# Mutating a minibinder against a phosphopantetheine-binding protein

The surface our binder covers is a cluster of helices and short loops, where exposed hydrophobic side chains sit next to several acidic ones. It belongs to a phosphopantetheine-binding protein from Actinomycetes, and the sequence shown may be just one domain of that protein.

Target sequence: MDDAVLEKVIRRHLKNLPEDQELAPEASLKELGLDSMKAVELLFDLEDELGIALPDNAMTRETFATPASLKQVLLDAAAVS

The binder is a helical miniprotein of 80 residues.

Starting binder: PEDERRKRLIYILMARIAPIIYERVGPRFRARGESPEVQYGRLARLVFFVLEWDFSAPRLEALFDDPDLLEEFLRELAAQ

Computed backbone of the complex, before any changes:
């Protein structure tokens, strides 16, 4: 999985992260401006751009809490497919 | 009695939140080529994902019991 693509797609949906600021793996995406509807859009963008299908049970607040949690769920989904 | 009330509230939430989700991702949601059964399951999961995002479990139950709270939540959700 391409980490640069993952970060690019995540940044697209963050309202409160300046372009020159690092997206830390444990940063709260919600505090960086991700809301519930943007998280839905992020899901579809990730699946389209990474070619990964997330299972329904991965659609949780915890999955979208940080870049690290989201990456881990995507890695797990890619491994099963 | 209480189980039936909760079922009705769940159907109301599906009817009220799903159009908001479809406004944002509808064409992409259906373009995935999945069976109608799978699409319905994903839609239901997305509705509960949206609810979980803004509400903890105790607040979620209050949403089922308070129509005014539900209307405010829907207004805020549509504004996102």
């Amino acid at each position: 999985m391409d980490d640069a693509v993952l970060e690019k797609v995540i940044r697209r949906h963050l309202k409160n992260l300046p372009e020159d600021q690092e997206l830390a793996p444990e940063a709260s995406l919600k505090e960086l401006g991700l809301d519930s509807m943007k998280a839905v859009e992020l899901l579809f963008d990730l699946e389209d751009e990474l070619g990964i299908a997330l299972p329904d049970n991965a659609m949780t607040r915890e999955t979208f809490a940080t870049p690290a949690s989201l990456k881990q769920v995507l890695l797990d989904a890619a491994a099963v497919s | 009695p209480e189980d039936e009330r909760r079922k009705r509230l769940i159907y109301i939430l599906m009817a009220r939140i799903a159009p908001i989700i479809y406004e944002r991702v509808g064409p992409r949601f259906r373009a995935r080529g999945e069976s109608p059964e799978v699409q319905y399951g994903r839609l239901a999961r997305l509705v509960f994902f949206v609810l979980e995002w803004d509400f903890s479990a105790p607040r979620l139950e209050a949403l089922f019991d308070d129509p005014d709270l539900l209307e405010e939540f829907l207004r805020e959700l549509a504004a996102q």

Every structure and effect here comes from comparing computed predictions of the interface, and nothing is measured. Each mutant is built on, and compared with, the best design so far, called the parent sequence. Mutations always refer to the binder.

## 1. I20W/V25G

Suppose I20W/V25G were present. Would the design be predicted to bind the target more poorly?

Result: Yes, far more poorly in the model. Both sites lie in helix 1. W20 keeps isoleucine's contact with target M37 and adds V40, but G25 gives up valine's packing against target V40 and only grazes F44. Binder R32 also loses its packing against that phenylalanine. Glycine leaves a gap and tends to destabilize helices, a plausible cause, though the tryptophan may contribute. The parent sequence stays.

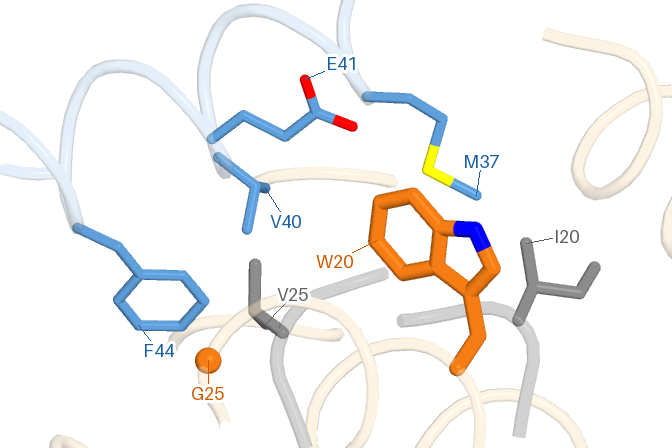
I20W/V25G beside target M37, V40, E41 and F44, with old side chains in gray, new ones in orange and target residues in blue. The close-ups each come from a single predicted structure, whose polar contacts are dashed; the description keeps to bonds found in a majority of the models.

## 2. V50F

Does V50F do anything to predicted binding at all?

Result: Yes, it weakens predicted binding greatly. In helix 2, valine rests against target S36. Phenylalanine also reaches target M37 and V40, but binder I20 and I21 both lose M37. The ring seems to crowd out its neighbors, so it is dropped.

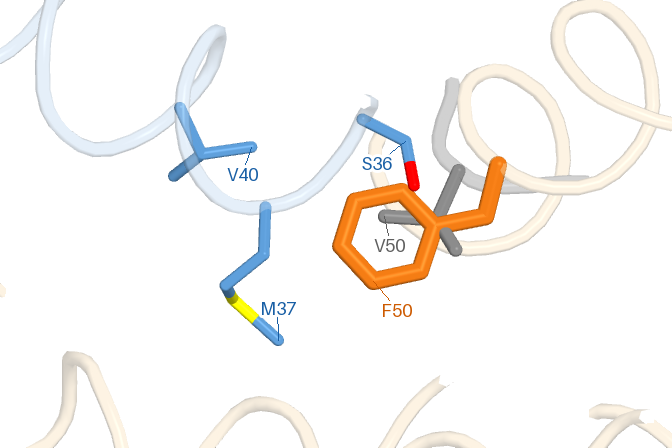
V50F with target S36, M37 and V40.

## 3. I21F/R28K

With I21F/R28K, is modelled binding tightened or loosened?

Result: Loosened, by the look of the prediction. In helix 1, F21 touches target M37 as isoleucine did. K28 preserves arginine's salt bridges to target D45 and D48 and its packing against F44, but loses the hydrogen bond to the F44 backbone. Either mutation could be responsible, and neither is kept.

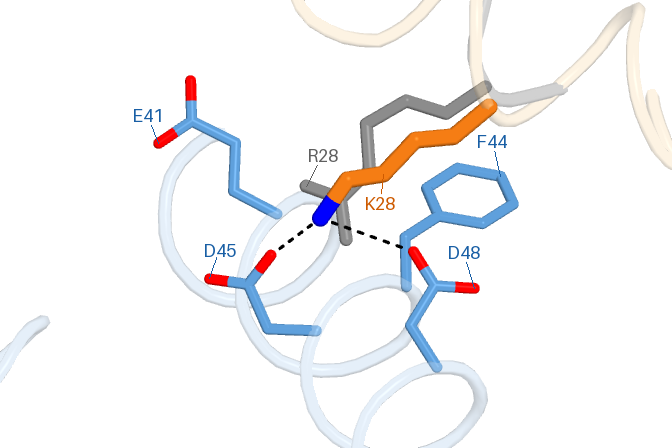
R28K with target E41, F44, D45 and D48.

## 4. E52D

Might the E52D mutant be expected to bind the target more poorly?

Result: No; binding should be similar. The helix 2 glutamate leans against target R61. The shorter aspartate keeps that contact and adds a salt bridge and a backbone hydrogen bond, yet these bring no net gain, perhaps because water competes for such polar groups. E52 stays.

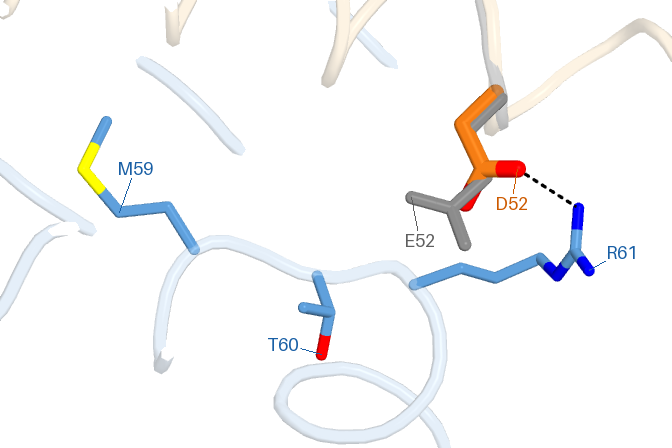
E52D with target M59, T60 and R61.

## 5. I20L/D54S

Where does I20L/D54S land relative to the parent sequence in predicted binding?

Result: On par. Leucine makes only a glancing contact with target M37, where isoleucine sat more snugly. Position 54, in helix 2, merely brushes target S36 as either aspartate or serine. Both sites look peripheral, and the parent sequence is retained.

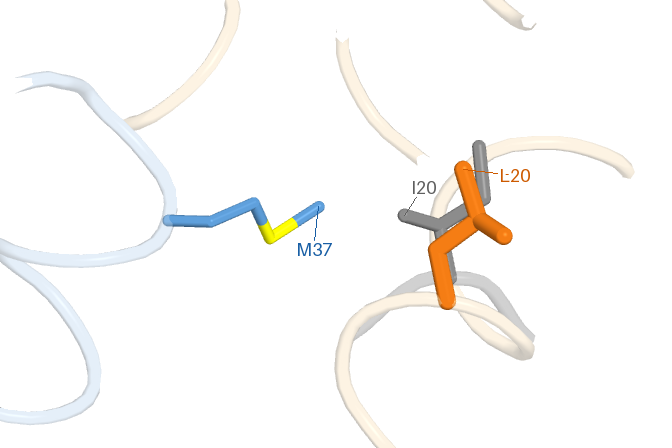
I20L with target M37.

## 6. R45H

Does R45H enhance predicted binding to the target?

Result: No, predicted binding is essentially unaltered. The helix 2 arginine lies against target D56 and M59 and hydrogen bonds to the M59 backbone. Histidine keeps only the D56 contact, so the reach to M59 appears dispensable here. With nothing gained, R45 remains.

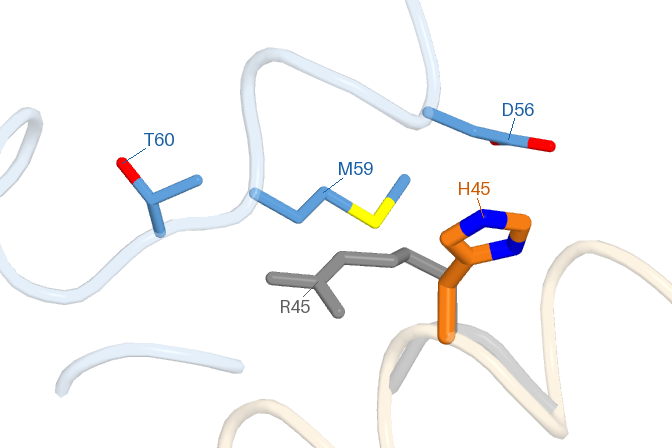
R45H with target D56, M59 and T60.

## 7. R24K/R42F

Suppose R24K/R42F were present. Would we expect a poorer binder?

Result: No, one predicted to be about as good as before. In helix 1, K24 still touches target M37 but loses arginine's salt bridge to E41. In helix 2, F42 trades salt bridges with target E47 and D56 for packing against L43, F44 and D56. The new hydrophobic contact may offset the lost ion pairs, or those pairs may matter little. Neither mutation is adopted.

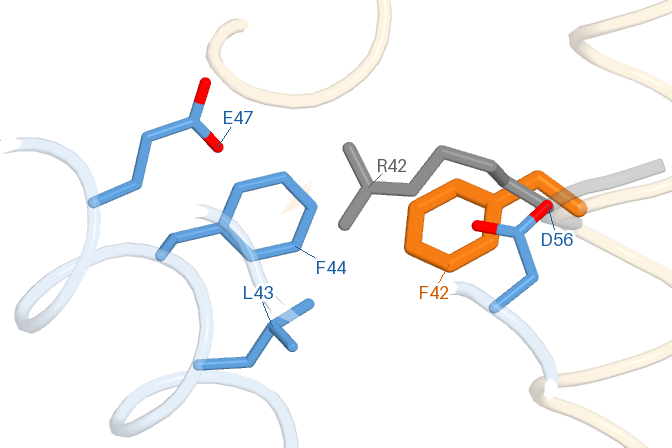
R42F with target L43, F44, E47 and D56.

## 8. R24K/G41A

Does R24K/G41A have any effect on modelled binding?

Result: Not really, it's neutral in the model. K24 again keeps target M37 and lets go of E41, while binder position 41, in helix 2, has no lasting target contact as glycine or alanine. Seeing K24 tolerated with a different partner suggests that the bridge to target E41 is optional. The parent sequence carries on.

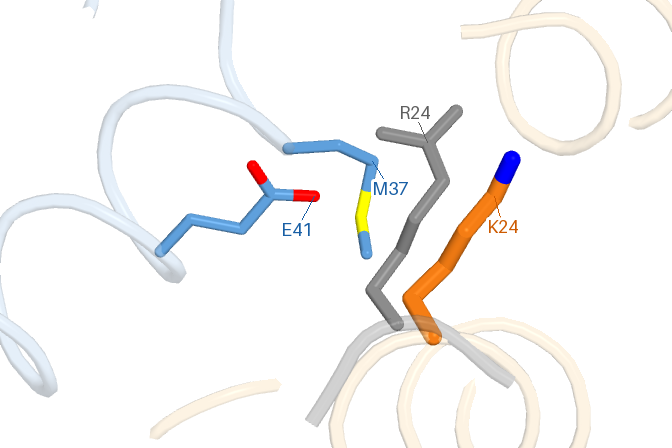
R24K with target M37 and E41.

## 9. R28E/F55Y

Is R28E/F55Y predicted to tighten or loosen binding?

Result: Seemingly neither. E28 still lies against target F44, but loses the backbone hydrogen bond there and the salt bridges to D45 and D48. Y55, in a loop, just skims target R61, where phenylalanine had no stable contact. Tolerating a charge reversal beside acidic residues is surprising, and hints that position 28 need not be positive. Neither change is kept.

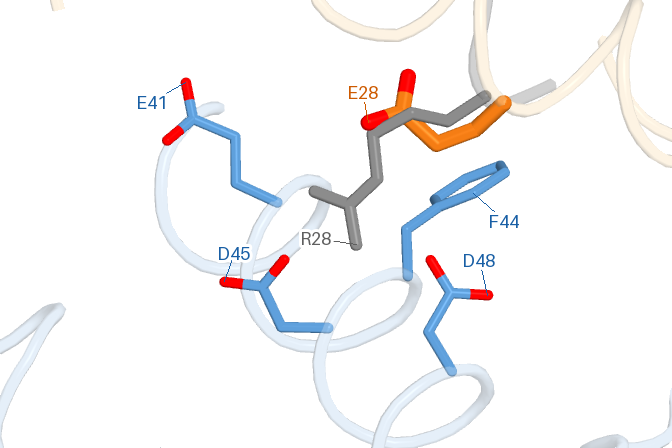
R28E with target E41, F44, D45 and D48.

## 10. L46Q/R59E

Might L46Q/R59E be expected to bind more poorly?

Result: No; it should bind better. The helix 2 leucine touches target V40, F44 and M59, whereas glutamine retains only V40. Binder position 59, in helix 3, has no persistent target contact before or after. The contacts don't explain the gain, and neither mutation can claim it alone. Both enter the new parent sequence.

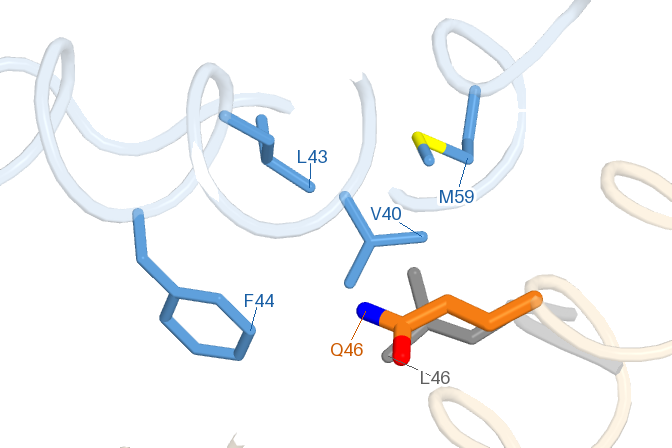
L46Q with target V40, L43, F44 and M59.

## 11. R32L/W53N

Where does R32L/W53N fall in predicted binding, compared with the parent sequence?

Result: Far below it. In the parent sequence, R32 of helix 1 lies against target F44 and pairs with E47 and D48. W53 of helix 2 nestles among target K30, L34, D35, S36, A39 and F64, with a backbone hydrogen bond to K30. Leucine cannot form salt bridges, and asparagine offers little hydrophobic surface. The mutant cannot be placed reliably on the target, so its contacts are unknown, and it is discarded.

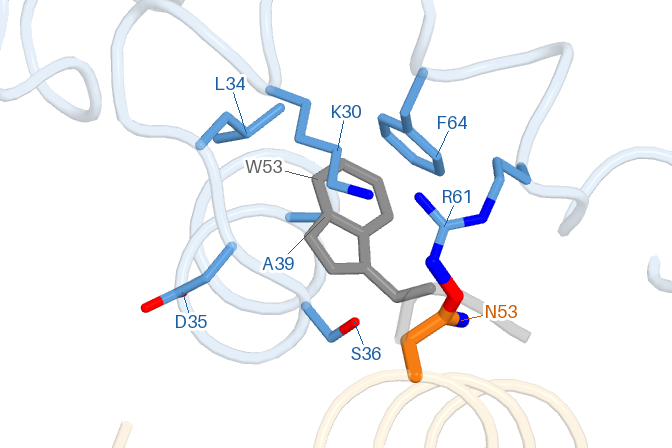
W53N with target K30, L34, D35, S36, A39, R61 and F64.

## 12. W53I

Does W53I enhance modelled binding?

Result: No, it sharply reduces modelled binding. Changing the tryptophan alone is enough to leave the binder's placement uncertain. Isoleucine is hydrophobic, but presumably too small and differently shaped to span the site from target K30 to F64 as the broad indole ring does. W53 stays.

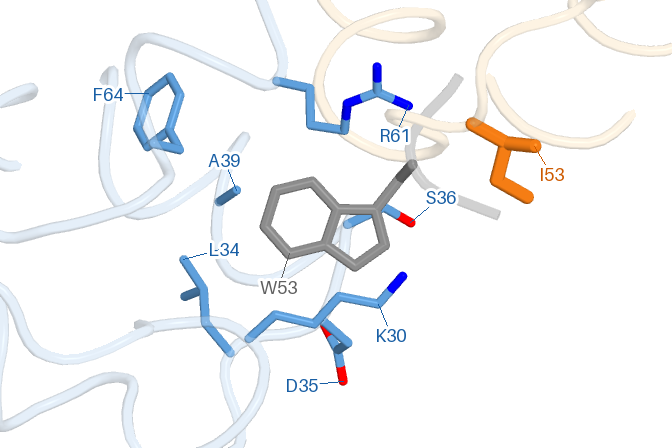
W53I, laid onto the parent sequence's pose, with target K30, L34, D35, S36, A39, R61 and F64.

## 13. R42K

Suppose R42K were present. Would the predicted binder be a poorer one?

Result: No, it is predicted to be better. Arginine forms salt bridges with target E47 and D56, while lysine simply rests against D56. As with F42 in mutant 7, losing these bridges carries no apparent penalty, but the contacts leave the improvement unexplained. K42 joins the parent sequence.

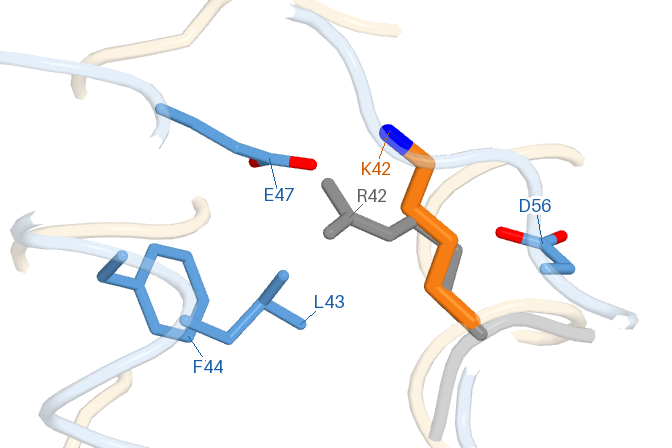
R42K with target L43, F44, E47 and D56.

## 14. I21F

Does I21F, on its own, do anything to predicted binding?

Result: Yes, it weakens predicted binding severely. The ring leaves isoleucine's partner, target M37, for V40. Binder R24 ends up near the like-charged target K38, and binder E52 loses target R61. The extra bulk seems to shift the interface. It may also have hurt mutant 3, although that had a different parent sequence. I21 is retained.

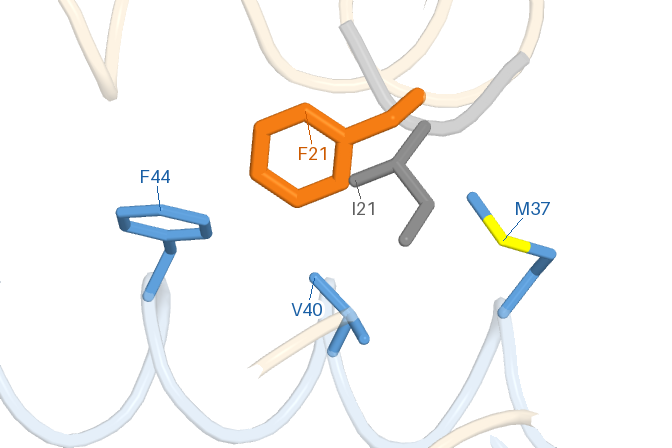
I21F with target M37, V40 and F44.

## 15. I20V

With I20V, is computed binding tightened or loosened?

Result: Neither, it seems. In this parent sequence I20 only grazes target M37, and the smaller valine does the same. Together with L20 in mutant 5, this suggests that various aliphatic side chains suit the position. I20 stays.

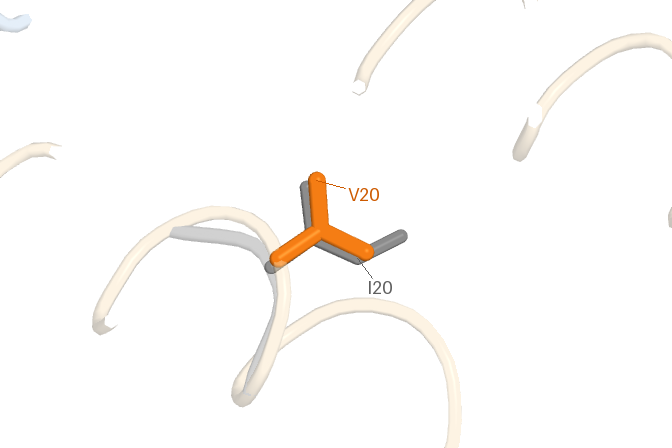
I20V, with no target residue close enough to be drawn.

## 16. R32I

Might R32I be expected to bind the target more poorly?

Result: Yes, much poorer binding is expected. Arginine lies against target F44, hydrogen bonds to its backbone and forms salt bridges with E47 and D48. The short, uncharged isoleucine holds none of these, and binder E52 also loses target R61. R32 appears to secure this edge of the interface, and it is kept.

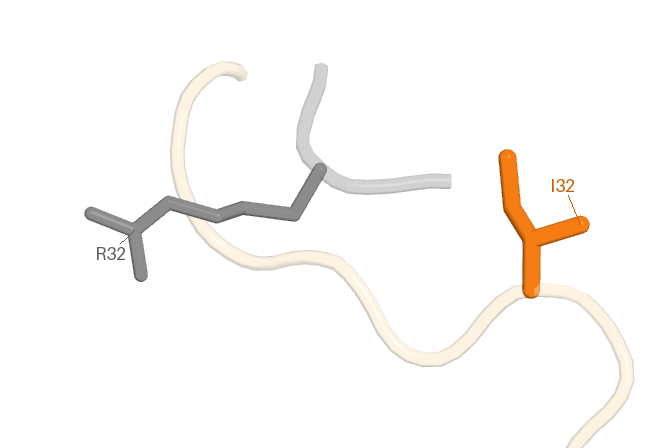
R32I, with the old binder laid onto the new pose and no target residue close enough to be drawn.

## 17. M14E/Q80M

Where does M14E/Q80M land against the parent sequence in modelled binding?

Result: Above it. Position 14, in helix 1, stays clear of the target. At the C-terminus, M80 keeps glutamine's packing against target D35 and M37 but gives up hydrogen bonds to S36 and M37. Binder K42 gains a salt bridge to target D56 and binder Q46 reaches target M59, while helix 1 sheds some contacts. Methionine may suit its hydrophobic neighbor, but the mutations are not tested separately. Both pass into the parent sequence.

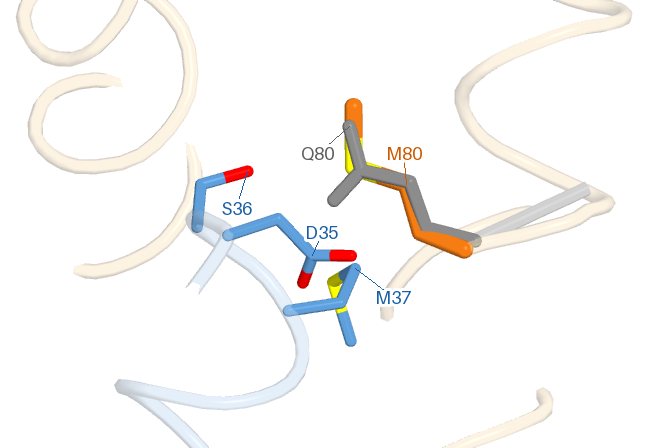
Q80M with target D35, S36 and M37.

## 18. D3T/R45A

Does D3T/R45A enhance predicted binding?

Result: No, it reduces predicted binding. Position 3, early in helix 1, makes no regular target contact in either form. A45 touches target D56 in place of arginine's M59, and binder Q46 loses that methionine too. H45 also lacked the M59 contact without harm, so the cause may be alanine's small size, the wider loss around M59, or D3T. The pair is set aside.

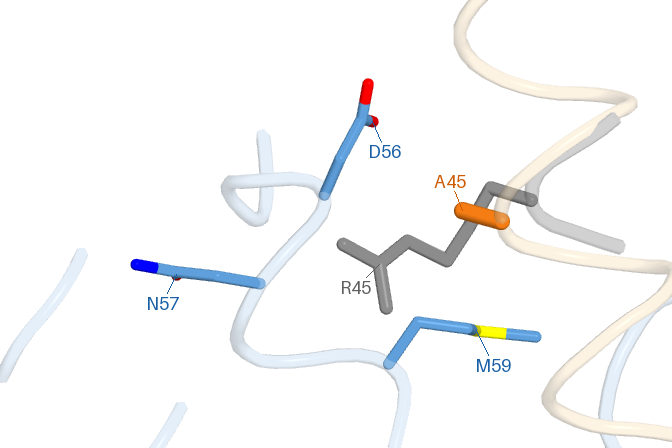
R45A with target D56, N57 and M59.

## 19. F49L/E52G

Suppose F49L/E52G were present. Would predicted binding be poorer?

Result: Yes, far poorer. In helix 2, F49 sits among target A39, V40, M59, T60 and F64, while E52 only skims R61. The mutant has no dependable modelled position on the target. Leucine may underfill the aromatic's site and glycine may loosen the helix, but their effects cannot be separated. The parent sequence stands.

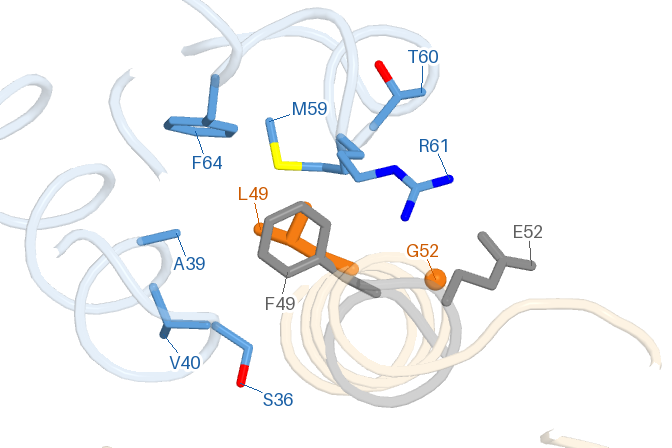
F49L/E52G with target S36, A39, V40, M59, T60, R61 and F64.

## What the target wants

The best design is mutant 17, carrying M14E/R42K/L46Q/R59E/Q80M. It is predicted to bind far better than the starting binder, with a confidently modelled interface.

Final binder: PEDERRKRLIYILEARIAPIIYERVGPRFRARGESPEVQYGKLARQVFFVLEWDFSAPELEALFDDPDLLEEFLRELAAM

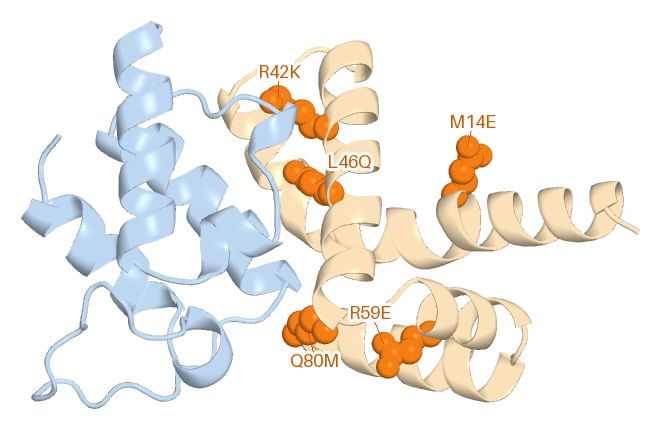
The whole final complex, with the target in pale blue, the binder in pale orange and side chains that differ from the start as orange spheres.

The predictions favor an interface built around binder W53, whose large aromatic ring covers target K30, L34, A39 and F64, and binder R32, whose long, positive side chain lies against target F44 and reaches E47 and D48. Replacing either with isoleucine is very costly in the model. The aromatic F49, beside target V40, M59 and F64, and the compact V25, against target F44, also look worth preserving, though each is changed only in a double mutant.

Near target S36 and M37, the predictions favor modest aliphatic side chains, with isoleucine at binder position 21 and valine at 50. They also favor lysine over arginine at 42, and the pairs L46Q/R59E and M14E/Q80M. Binder positions 20, 24, 28, 45 and 52 each tolerate some substitution, and apart from those of R32, salt bridges look largely negotiable.

The changes to avoid, by these predictions, are shrinking W53, stripping R32 of its length and charge, and forcing phenylalanine into positions 21 or 50. Glycine in the contacting helices also deserves caution, since both mutants that introduce it fare badly.